Side-chain edits in a minibinder against a halobacterial FIST domain-containing protein

Target, a FIST domain-containing protein from Halobacteria: MSADKRAEFLAGERTDDVALFLADSFVSNESIADYGESVPGGTLLIVSGDTGRSVFQKATGMEAMGFAKQAMGTEGDIAADLSAADCPEGDHDVEFIFAFAEEQNEEVGGLYGEGDVIHAYAYCACGTAFSHKWVAGER

Starting binder, 73 residues: LPPSEELQDYVVFLAFDHEKDGMSMEELVDFVMKNLTEDELRQLIRALEEVGTFGFSEAFARELVRRIKERMQ

Here is the predicted structure of the unmutated complex.
């Protein structure tokens, strides 16, 4: 995985892909590390949505859609580079982040009307799930 | 009344998963009927009927709504 792919995702240019951050403290499986790029604190994967959902379930034991629903109920602060997040329950380490980019959609409005939107969902070591969304390129 | 922002964000995720992961109509209907409350299902229907398709095709969104309504009877 190249730095261009990561930059393209963060700019909202890869709407067919997902991003998955797995913290070093969380990941012990060498085969997962082969899919991604080493970043401060862990491994970041930018892969097709189908592959990313499969890797997510294997790495976490959770279904991505169910995790997202759990996380949407709580807002938090997830770093724009997807390699860190601030747990809303305290000074805790984030174990993983799942993200995707949705193309601008003026019918829905709000942020969706302003540009492509990055949706990020994080899971803390304490068991708290939380979410953050922003217009791509504006952080 | 309009669906909540949280529910709309979830519908965006559902549409992403269908379009990029190939989740079938039948799989999606089974999933939402199992995992959403009656109130959330009503909000999902309103989102697709009143706000937009959220990334689904119009035909898919219309059929999804039809099937959810049928299951709720």
């Amino acid at each position: 995985m190249s730095a261009d792919k990561r930059a393209e995702f963060l700019a909202g240019e890869r709407t067919d892909d997902v991003a998955l951050f797995l913290a070093d403290s969380f990941v012990s499986n060498e085969s997962i590390a082969d899919y991604g790029e080493s970043v401060p604190g862990g491994t970041l994967l930018i892969v097709s949505g189908d592959t990313g959902r499969s890797v997510f379930q294997k790495a976490t034991g959770m279904e991505a859609m169910g995790f997202a629903k759990q996380a949407m109920g709580t807002e938090g602060d997830i770093a724009a580079d997807l390699s860190a997040a601030d747990c809303p329950e305290g000074d805790h380490d984030v174990e993983f982040i799942f993200a995707f980019a949705e193309e601008q959609n003026e019918e829905v409005g709000g942020l969706y009307g302003e540009g492509d939107v990055i949706h990020a969902y994080a899971y803390c070591a304490c068991g708290t799930a939380f979410s953050h969304k922003w217009v791509a390129g504006e952080r | 009344l309009p669906p909540s922002e949280e529910l709309q964000d979830y519908v965006v995720f559902l549409a992403f998963d269908h379009e990029k992961d190939g989740m079938s109509m039948e799989e999606l209907v089974d999933f939402v009927m199992k995992n959403l409350t009656e109130d959330e299902l009503r909000q999902l229907i309103r989102a697709l009927e009143e706000v937009g398709t959220f990334g689904f095709s119009e035909a898919f969104a219309r059929e999804l709504v039809r099937r959810i309504k049928e299951r709720m009877q």

The site combines the target's hydrophobic Val18, Met65, Met72 and Phe100 with Tyr112 and charged residues, including Asp16, Asp50, Arg53, Glu63, Lys69, Glu102 and Lys133. The binder meets it mainly through helix 1. All structures and binding outcomes here are computed, with no affinity measurements behind them. Each candidate is made from, and compared with, the baseline, meaning the best design so far.

Consider tyrosine 10 to serine with phenylalanine 16 to threonine, which is predicted to worsen binding. In the baseline, binder Tyr10 rests against target Met65, Lys69 and Met72, and binder Phe16 against target Val18 and Phe100. The candidate cannot be placed reliably. Small polar groups probably cover these surfaces poorly, though the two effects cannot be separated. Neither edit is kept.

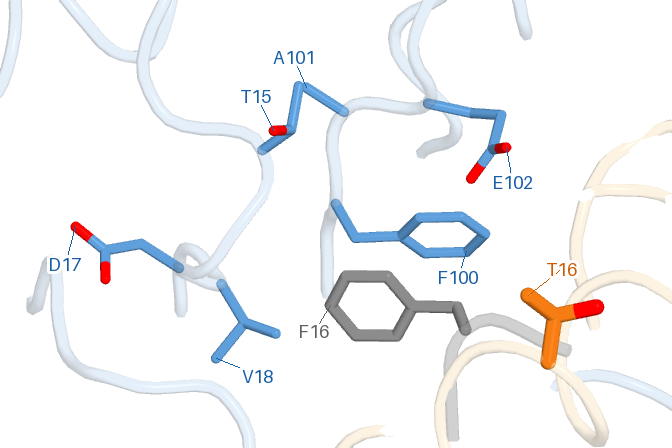
Phenylalanine 16 to threonine, overlaid on the baseline pose near target Val18 and Phe100, with the old side chain gray, the new one orange and target residues blue. Each close-up shows one of several predicted models, with close polar atoms joined by dashes; the text follows the consensus of the predictions, so the two can differ.

Under glutamate 5 to tryptophan and aspartate 9 to tyrosine, the modelled interface becomes weaker. Both original acids form salt bridges with target Lys133, and binder Asp9 also hydrogen-bonds to target Tyr112. No dependable pose emerges, but neutral rings cannot supply that charge pairing, which may explain the decline. The baseline stands.

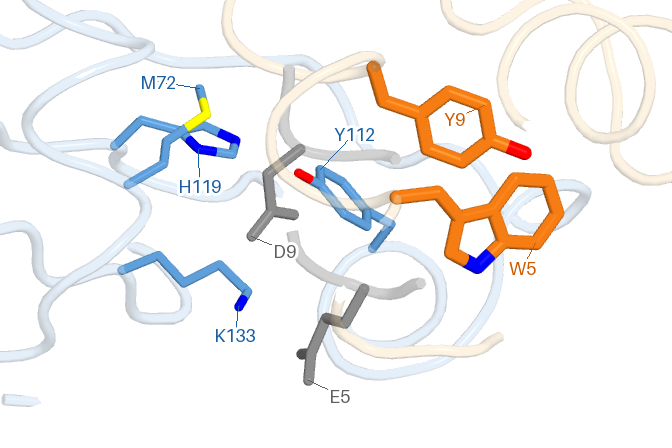
Glutamate 5 to tryptophan and aspartate 9 to tyrosine, overlaid on the baseline pose near target Tyr112 and Lys133.

Versus the baseline, valine 12 to tyrosine with aspartate 21 to alanine is predicted to bind better. Binder Tyr12 gives up valine's contact with target Phe100 but reaches target Val108 and His119 and hydrogen-bonds to Asn105. Binder Ala21 lies against target Gly49 and Arg53, losing the Arg53 salt bridge but removing a negative charge near Asp50. Either wider contact or reduced repulsion could be responsible, and both edits carry forward.

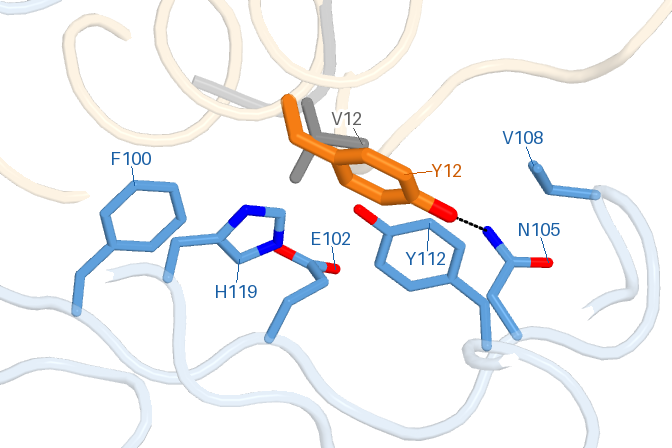
Valine 12 to tyrosine, with target Glu102, Asn105, Val108, Tyr112 and His119.

Against this baseline, the tyrosine 12 to arginine candidate is expected to be the stronger binder. Binder Arg12 loses the ring's contacts with target Asn105, Val108 and His119, but stays against Glu102 and Tyr112 and forms a salt bridge with Glu102. Complementary charge appears to be worth more here than broad aromatic contact. Arginine is retained.

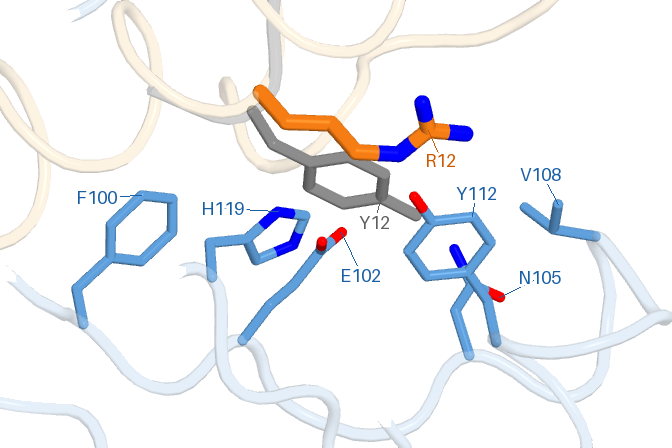
Tyrosine 12 to arginine, with target Glu102 and Tyr112.

Predicted affinity following aspartate 9 to glutamine and phenylalanine 16 to tyrosine turns out far lower. Binder Gln9 has only a hydrogen bond to target Lys133, where aspartate has a salt bridge and also engages target Met72 and Tyr112. Binder Tyr16 preserves the ring's packing and adds a hydrogen bond to the backbone of target Asp17. The lost charge or the cost of burying a hydroxyl may outweigh that bond. Both edits are dropped.

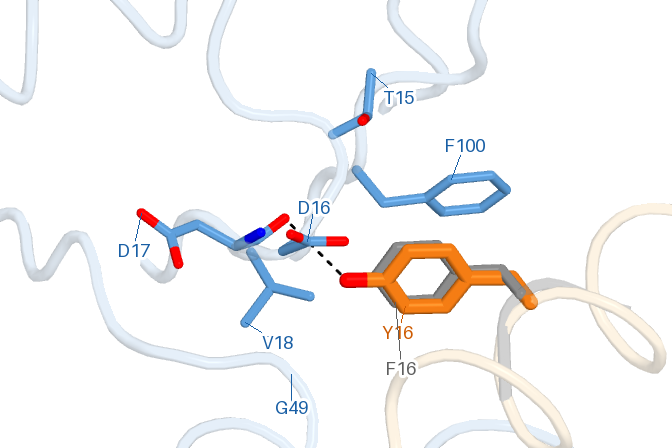
Phenylalanine 16 to tyrosine, with target Asp17, Val18 and Phe100.

Consider phenylalanine 16 to leucine, which greatly worsens predicted binding. Binder Phe16 sits against target Val18 and Phe100, whereas the leucine candidate has no well-defined placement. Since this edit comes alone, it suggests that hydrophobicity is insufficient and that the ring's size and flat shape matter. Phenylalanine stays.

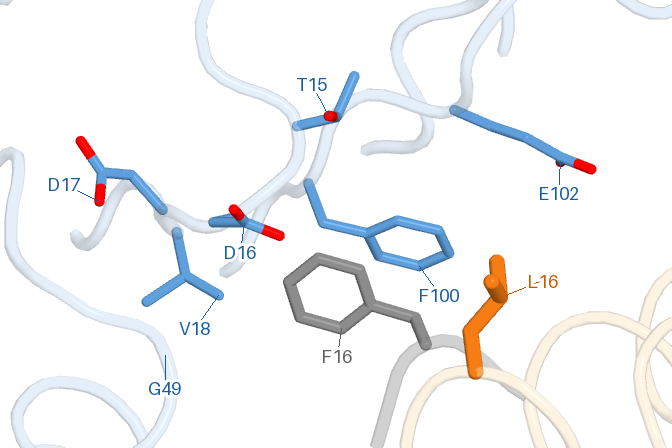
Phenylalanine 16 to leucine, with target Val18, Gly49 and Phe100.

Under lysine 20 to asparagine, the interface is predicted to weaken. Binder Asn20 still touches target Asp16, but the neutral amide cannot maintain lysine's salt bridge. New packing elsewhere, on target Asp16 and Arg53, apparently fails to compensate, and lysine remains.

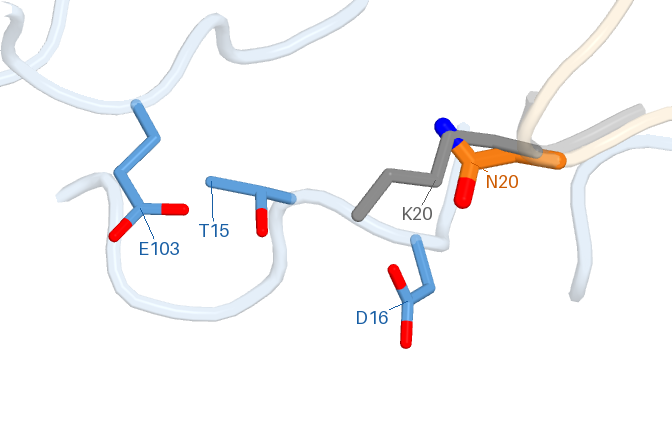
Lysine 20 to asparagine, with target Thr15, Asp16 and Glu103.

Versus the baseline, phenylalanine 13 to methionine with phenylalanine 16 to histidine is computed to bind far worse. Binder Phe13 occupies a largely nonpolar patch formed by target Ala64, Met65, Ala68, Phe98, Phe100 and Tyr121. The candidate's pose is too uncertain to read. A polar histidine may be poorly suited to target Val18 and Phe100, although the flexible methionine could also contribute. The baseline is unchanged.

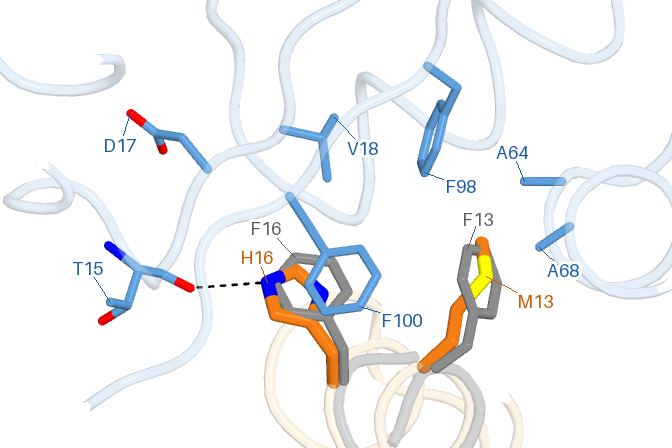
Phenylalanine 13 to methionine and phenylalanine 16 to histidine, with target Val18, Ala68, Phe98 and Phe100.

Compared with the baseline, the alanine 21 to leucine candidate is predicted to be much the weaker binder. Alanine sits against target Gly49, while leucine extends to target Arg53, Ala64, Met65 and Phe98. The pose shifts, and although some contacts form elsewhere, binder Glu6 and Asp9 leave target Met72, and Asp9 loses its hydrogen bond to target Tyr112. Extra bulk here seems to disturb the far end of the helix, so alanine stays.

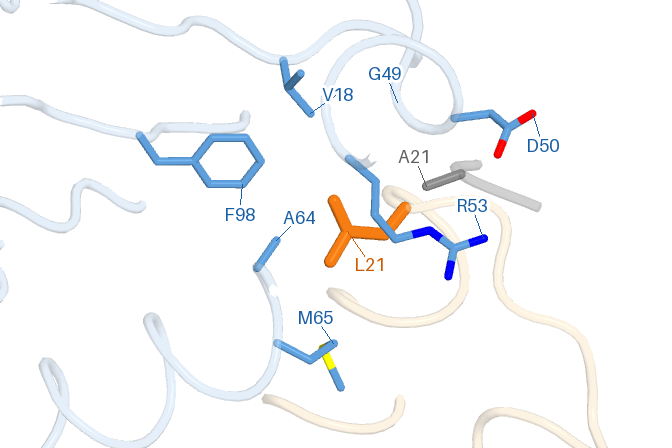
Alanine 21 to leucine, with target Gly49, Arg53, Met65 and Phe98.

Computed affinity following leucine 7 to isoleucine and methionine 23 to leucine turns out higher. Binder position 7 has no persistent target contact with either side chain, and binder Leu23 touches target Arg53 and Met65 just as methionine does. Elsewhere, binder Glu6 gains a salt bridge to target Lys69 and binder Phe16 reaches target Asp16. Contacts at the edited positions do not explain the gain, which may be indirect. Both edits enter the baseline.

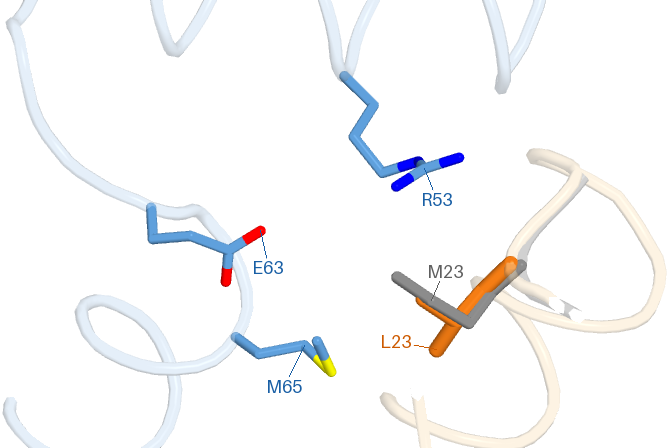
Methionine 23 to leucine, with target Arg53, Glu63 and Met65.

Consider phenylalanine 13 to leucine with asparagine 35 to tyrosine, which is expected to improve binding. Binder Leu13 covers less of the nonpolar patch but keeps target Met65, Met72 and Phe100. On helix 2, where asparagine makes no lasting contact, binder Tyr35 hydrogen-bonds to target Glu63 and lies over Met65 and Gly66. Binder Lys20 and Lys34 also gain salt bridges to target Glu103 and Glu63, respectively. The added contacts may offset the smaller leucine, but neither edit is tested alone. Both are kept.

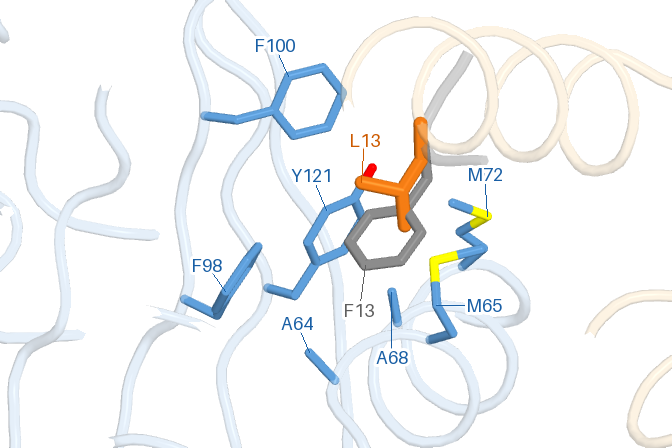
Phenylalanine 13 to leucine, with target Met65, Met72, Phe98 and Phe100.

Under isoleucine 7 to alanine and tyrosine 10 to lysine, the predicted interface becomes weaker. Binder Ile7 only grazes target Lys69, and alanine makes no stable contact. Binder Lys10 still reaches target Lys69 and Met72 but loses tyrosine's packing and backbone hydrogen bond at target Met65. The salt bridge from binder Glu6 to target Lys69 also disappears. These losses plausibly account for the result, and neither edit is adopted.

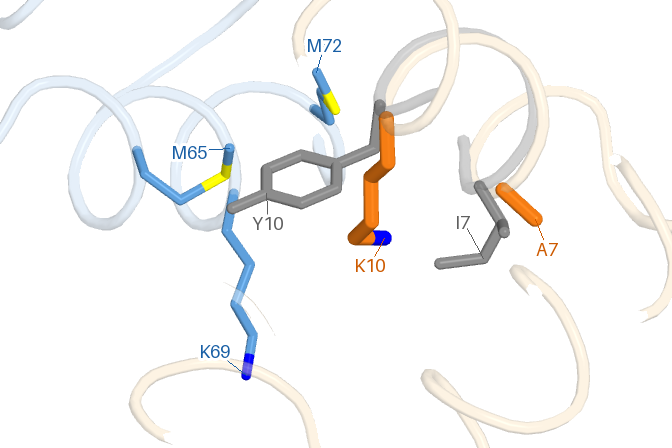
Isoleucine 7 to alanine and tyrosine 10 to lysine, with target Met65, Lys69 and Met72.

Versus the baseline, leucine 41 to arginine is predicted to bind better. This position lies on binder helix 3, and neither side chain consistently touches the target, so contacts offer no explanation. An effect on the binder's own fold or overall charge is possible. The edit carries forward.

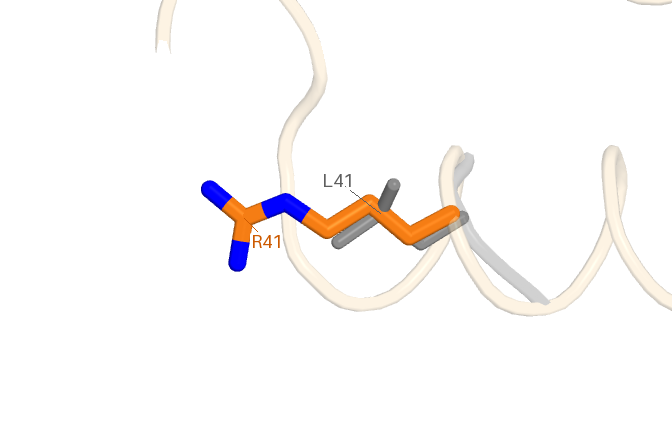
Leucine 41 to arginine, with no target residue near enough to draw.

Relative to the baseline, the arginine 12 to lysine candidate is expected to be about as good a binder. Lysine reproduces the salt bridge to target Glu102, the hydrogen bond to target Tyr112 and the packing on both, although binder Leu13 loses touch with target Met72. Either long, positive side chain seems to serve. The baseline keeps arginine.

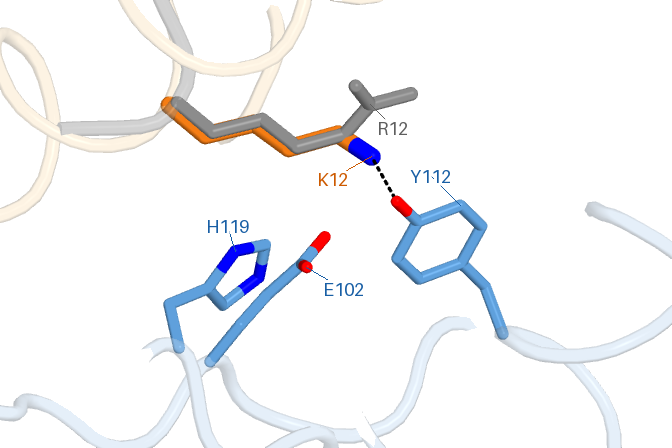
Arginine 12 to lysine, with target Glu102, Tyr112 and His119.

Modelled affinity following leucine 13 to isoleucine and lysine 20 to leucine turns out far lower. Binder Ile13 no longer reaches target Met72. Binder Leu20 touches target Asp16 and Gly49 but forfeits the salt bridges to Asp16 and Glu103, and binder Arg12 and Phe16 also lose contacts. A penalty for removing the charge would agree with the asparagine result, while isoleucine's branching near the backbone may fit the helix less well. Both edits are discarded.

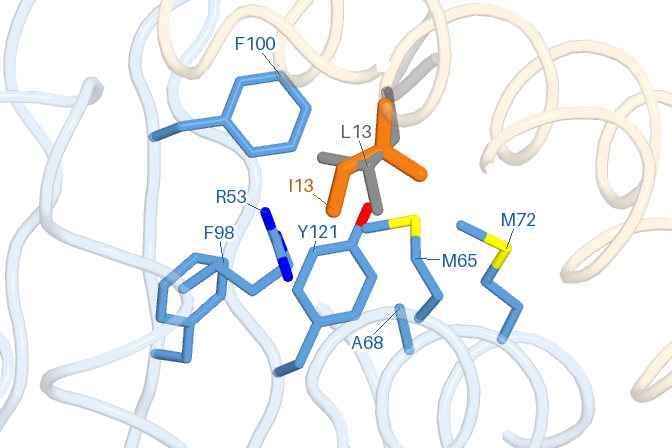
Leucine 13 to isoleucine, with target Met65, Met72 and Phe100.

Consider glutamate 5 to glutamine with lysine 34 to glutamate, which leaves predicted binding about the same. Binder Gln5 merely brushes target Lys133, and binder Glu34 has no regular partner where lysine pairs with target Glu63. Meanwhile, binder Leu23 gains contact with target Arg53. The lost salt bridges may contribute little, as is common for ion pairs exposed to water. The baseline stands.

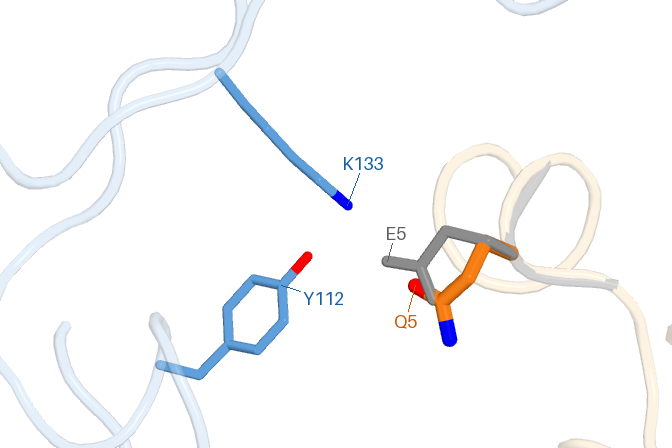
Glutamate 5 to glutamine, with target Tyr112 and Lys133.

Under aspartate 17 to leucine, the computed interface becomes weaker. Leucine preserves packing against target Met65 but loses the salt bridge to target Arg53, and binder Phe16 parts from target Gly49. Binder Leu23 gains contact with that arginine, which apparently does not replace an acidic partner. Aspartate is retained.

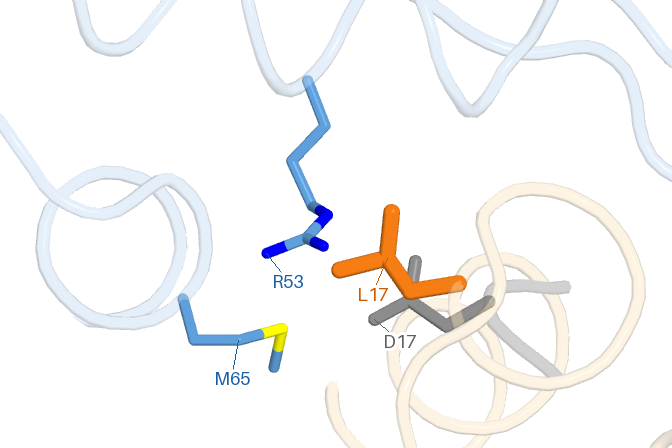
Aspartate 17 to leucine, with target Arg53 and Met65.

The best design overall is the baseline established by leucine 41 to arginine, and it is predicted to bind far better than the start, with a confidently modelled interface. It differs from the starting binder in having Ile7, Arg12, Leu13, Ala21, Leu23, Tyr35 and Arg41.

Its sequence is: LPPSEEIQDYVRLLAFDHEKAGLSMEELVDFVMKYLTEDERRQLIRALEEVGTFGFSEAFARELVRRIKERMQ

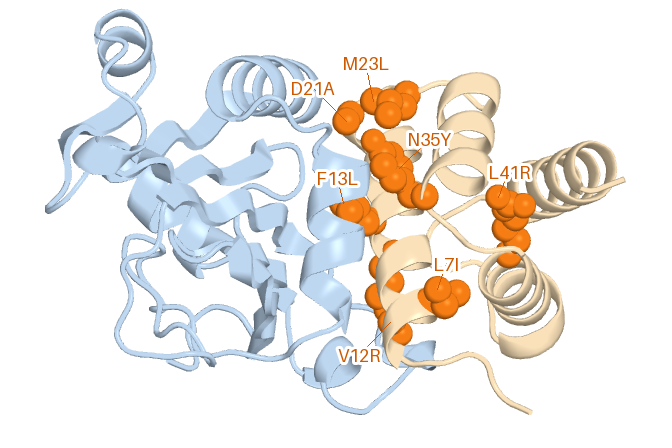
The whole final complex, with the target pale blue, the binder pale orange and side chains that differ from the start as orange spheres.

The predictions favor a binder whose first helix presents a hydrophobic face bordered by complementary charges. Binder position 16 prefers phenylalanine against target Val18 and Phe100, and every candidate replacing it fares worse. Paired edits support tyrosine at binder position 10 and leucine at 13 over target Met65 and Met72, along with tyrosine at 35 beside target Glu63. Binder position 21 suits a small, neutral residue next to target Gly49.

Among charges, the predictions favor arginine or lysine at binder position 12 for target Glu102, aspartate at 17 for target Arg53, and lysine at 20 for target Asp16 and Glu103. Binder Asp9 probably matters for target Lys133 and Tyr112, whereas the salt bridges from binder positions 5 and 34 appear dispensable. Binder Arg41 and the Ile7 and Leu23 pair are favored for reasons their contacts leave open. The edits to avoid are those that replace binder Phe16, add a bulky side chain at position 21, or remove the charge at 17 or 20.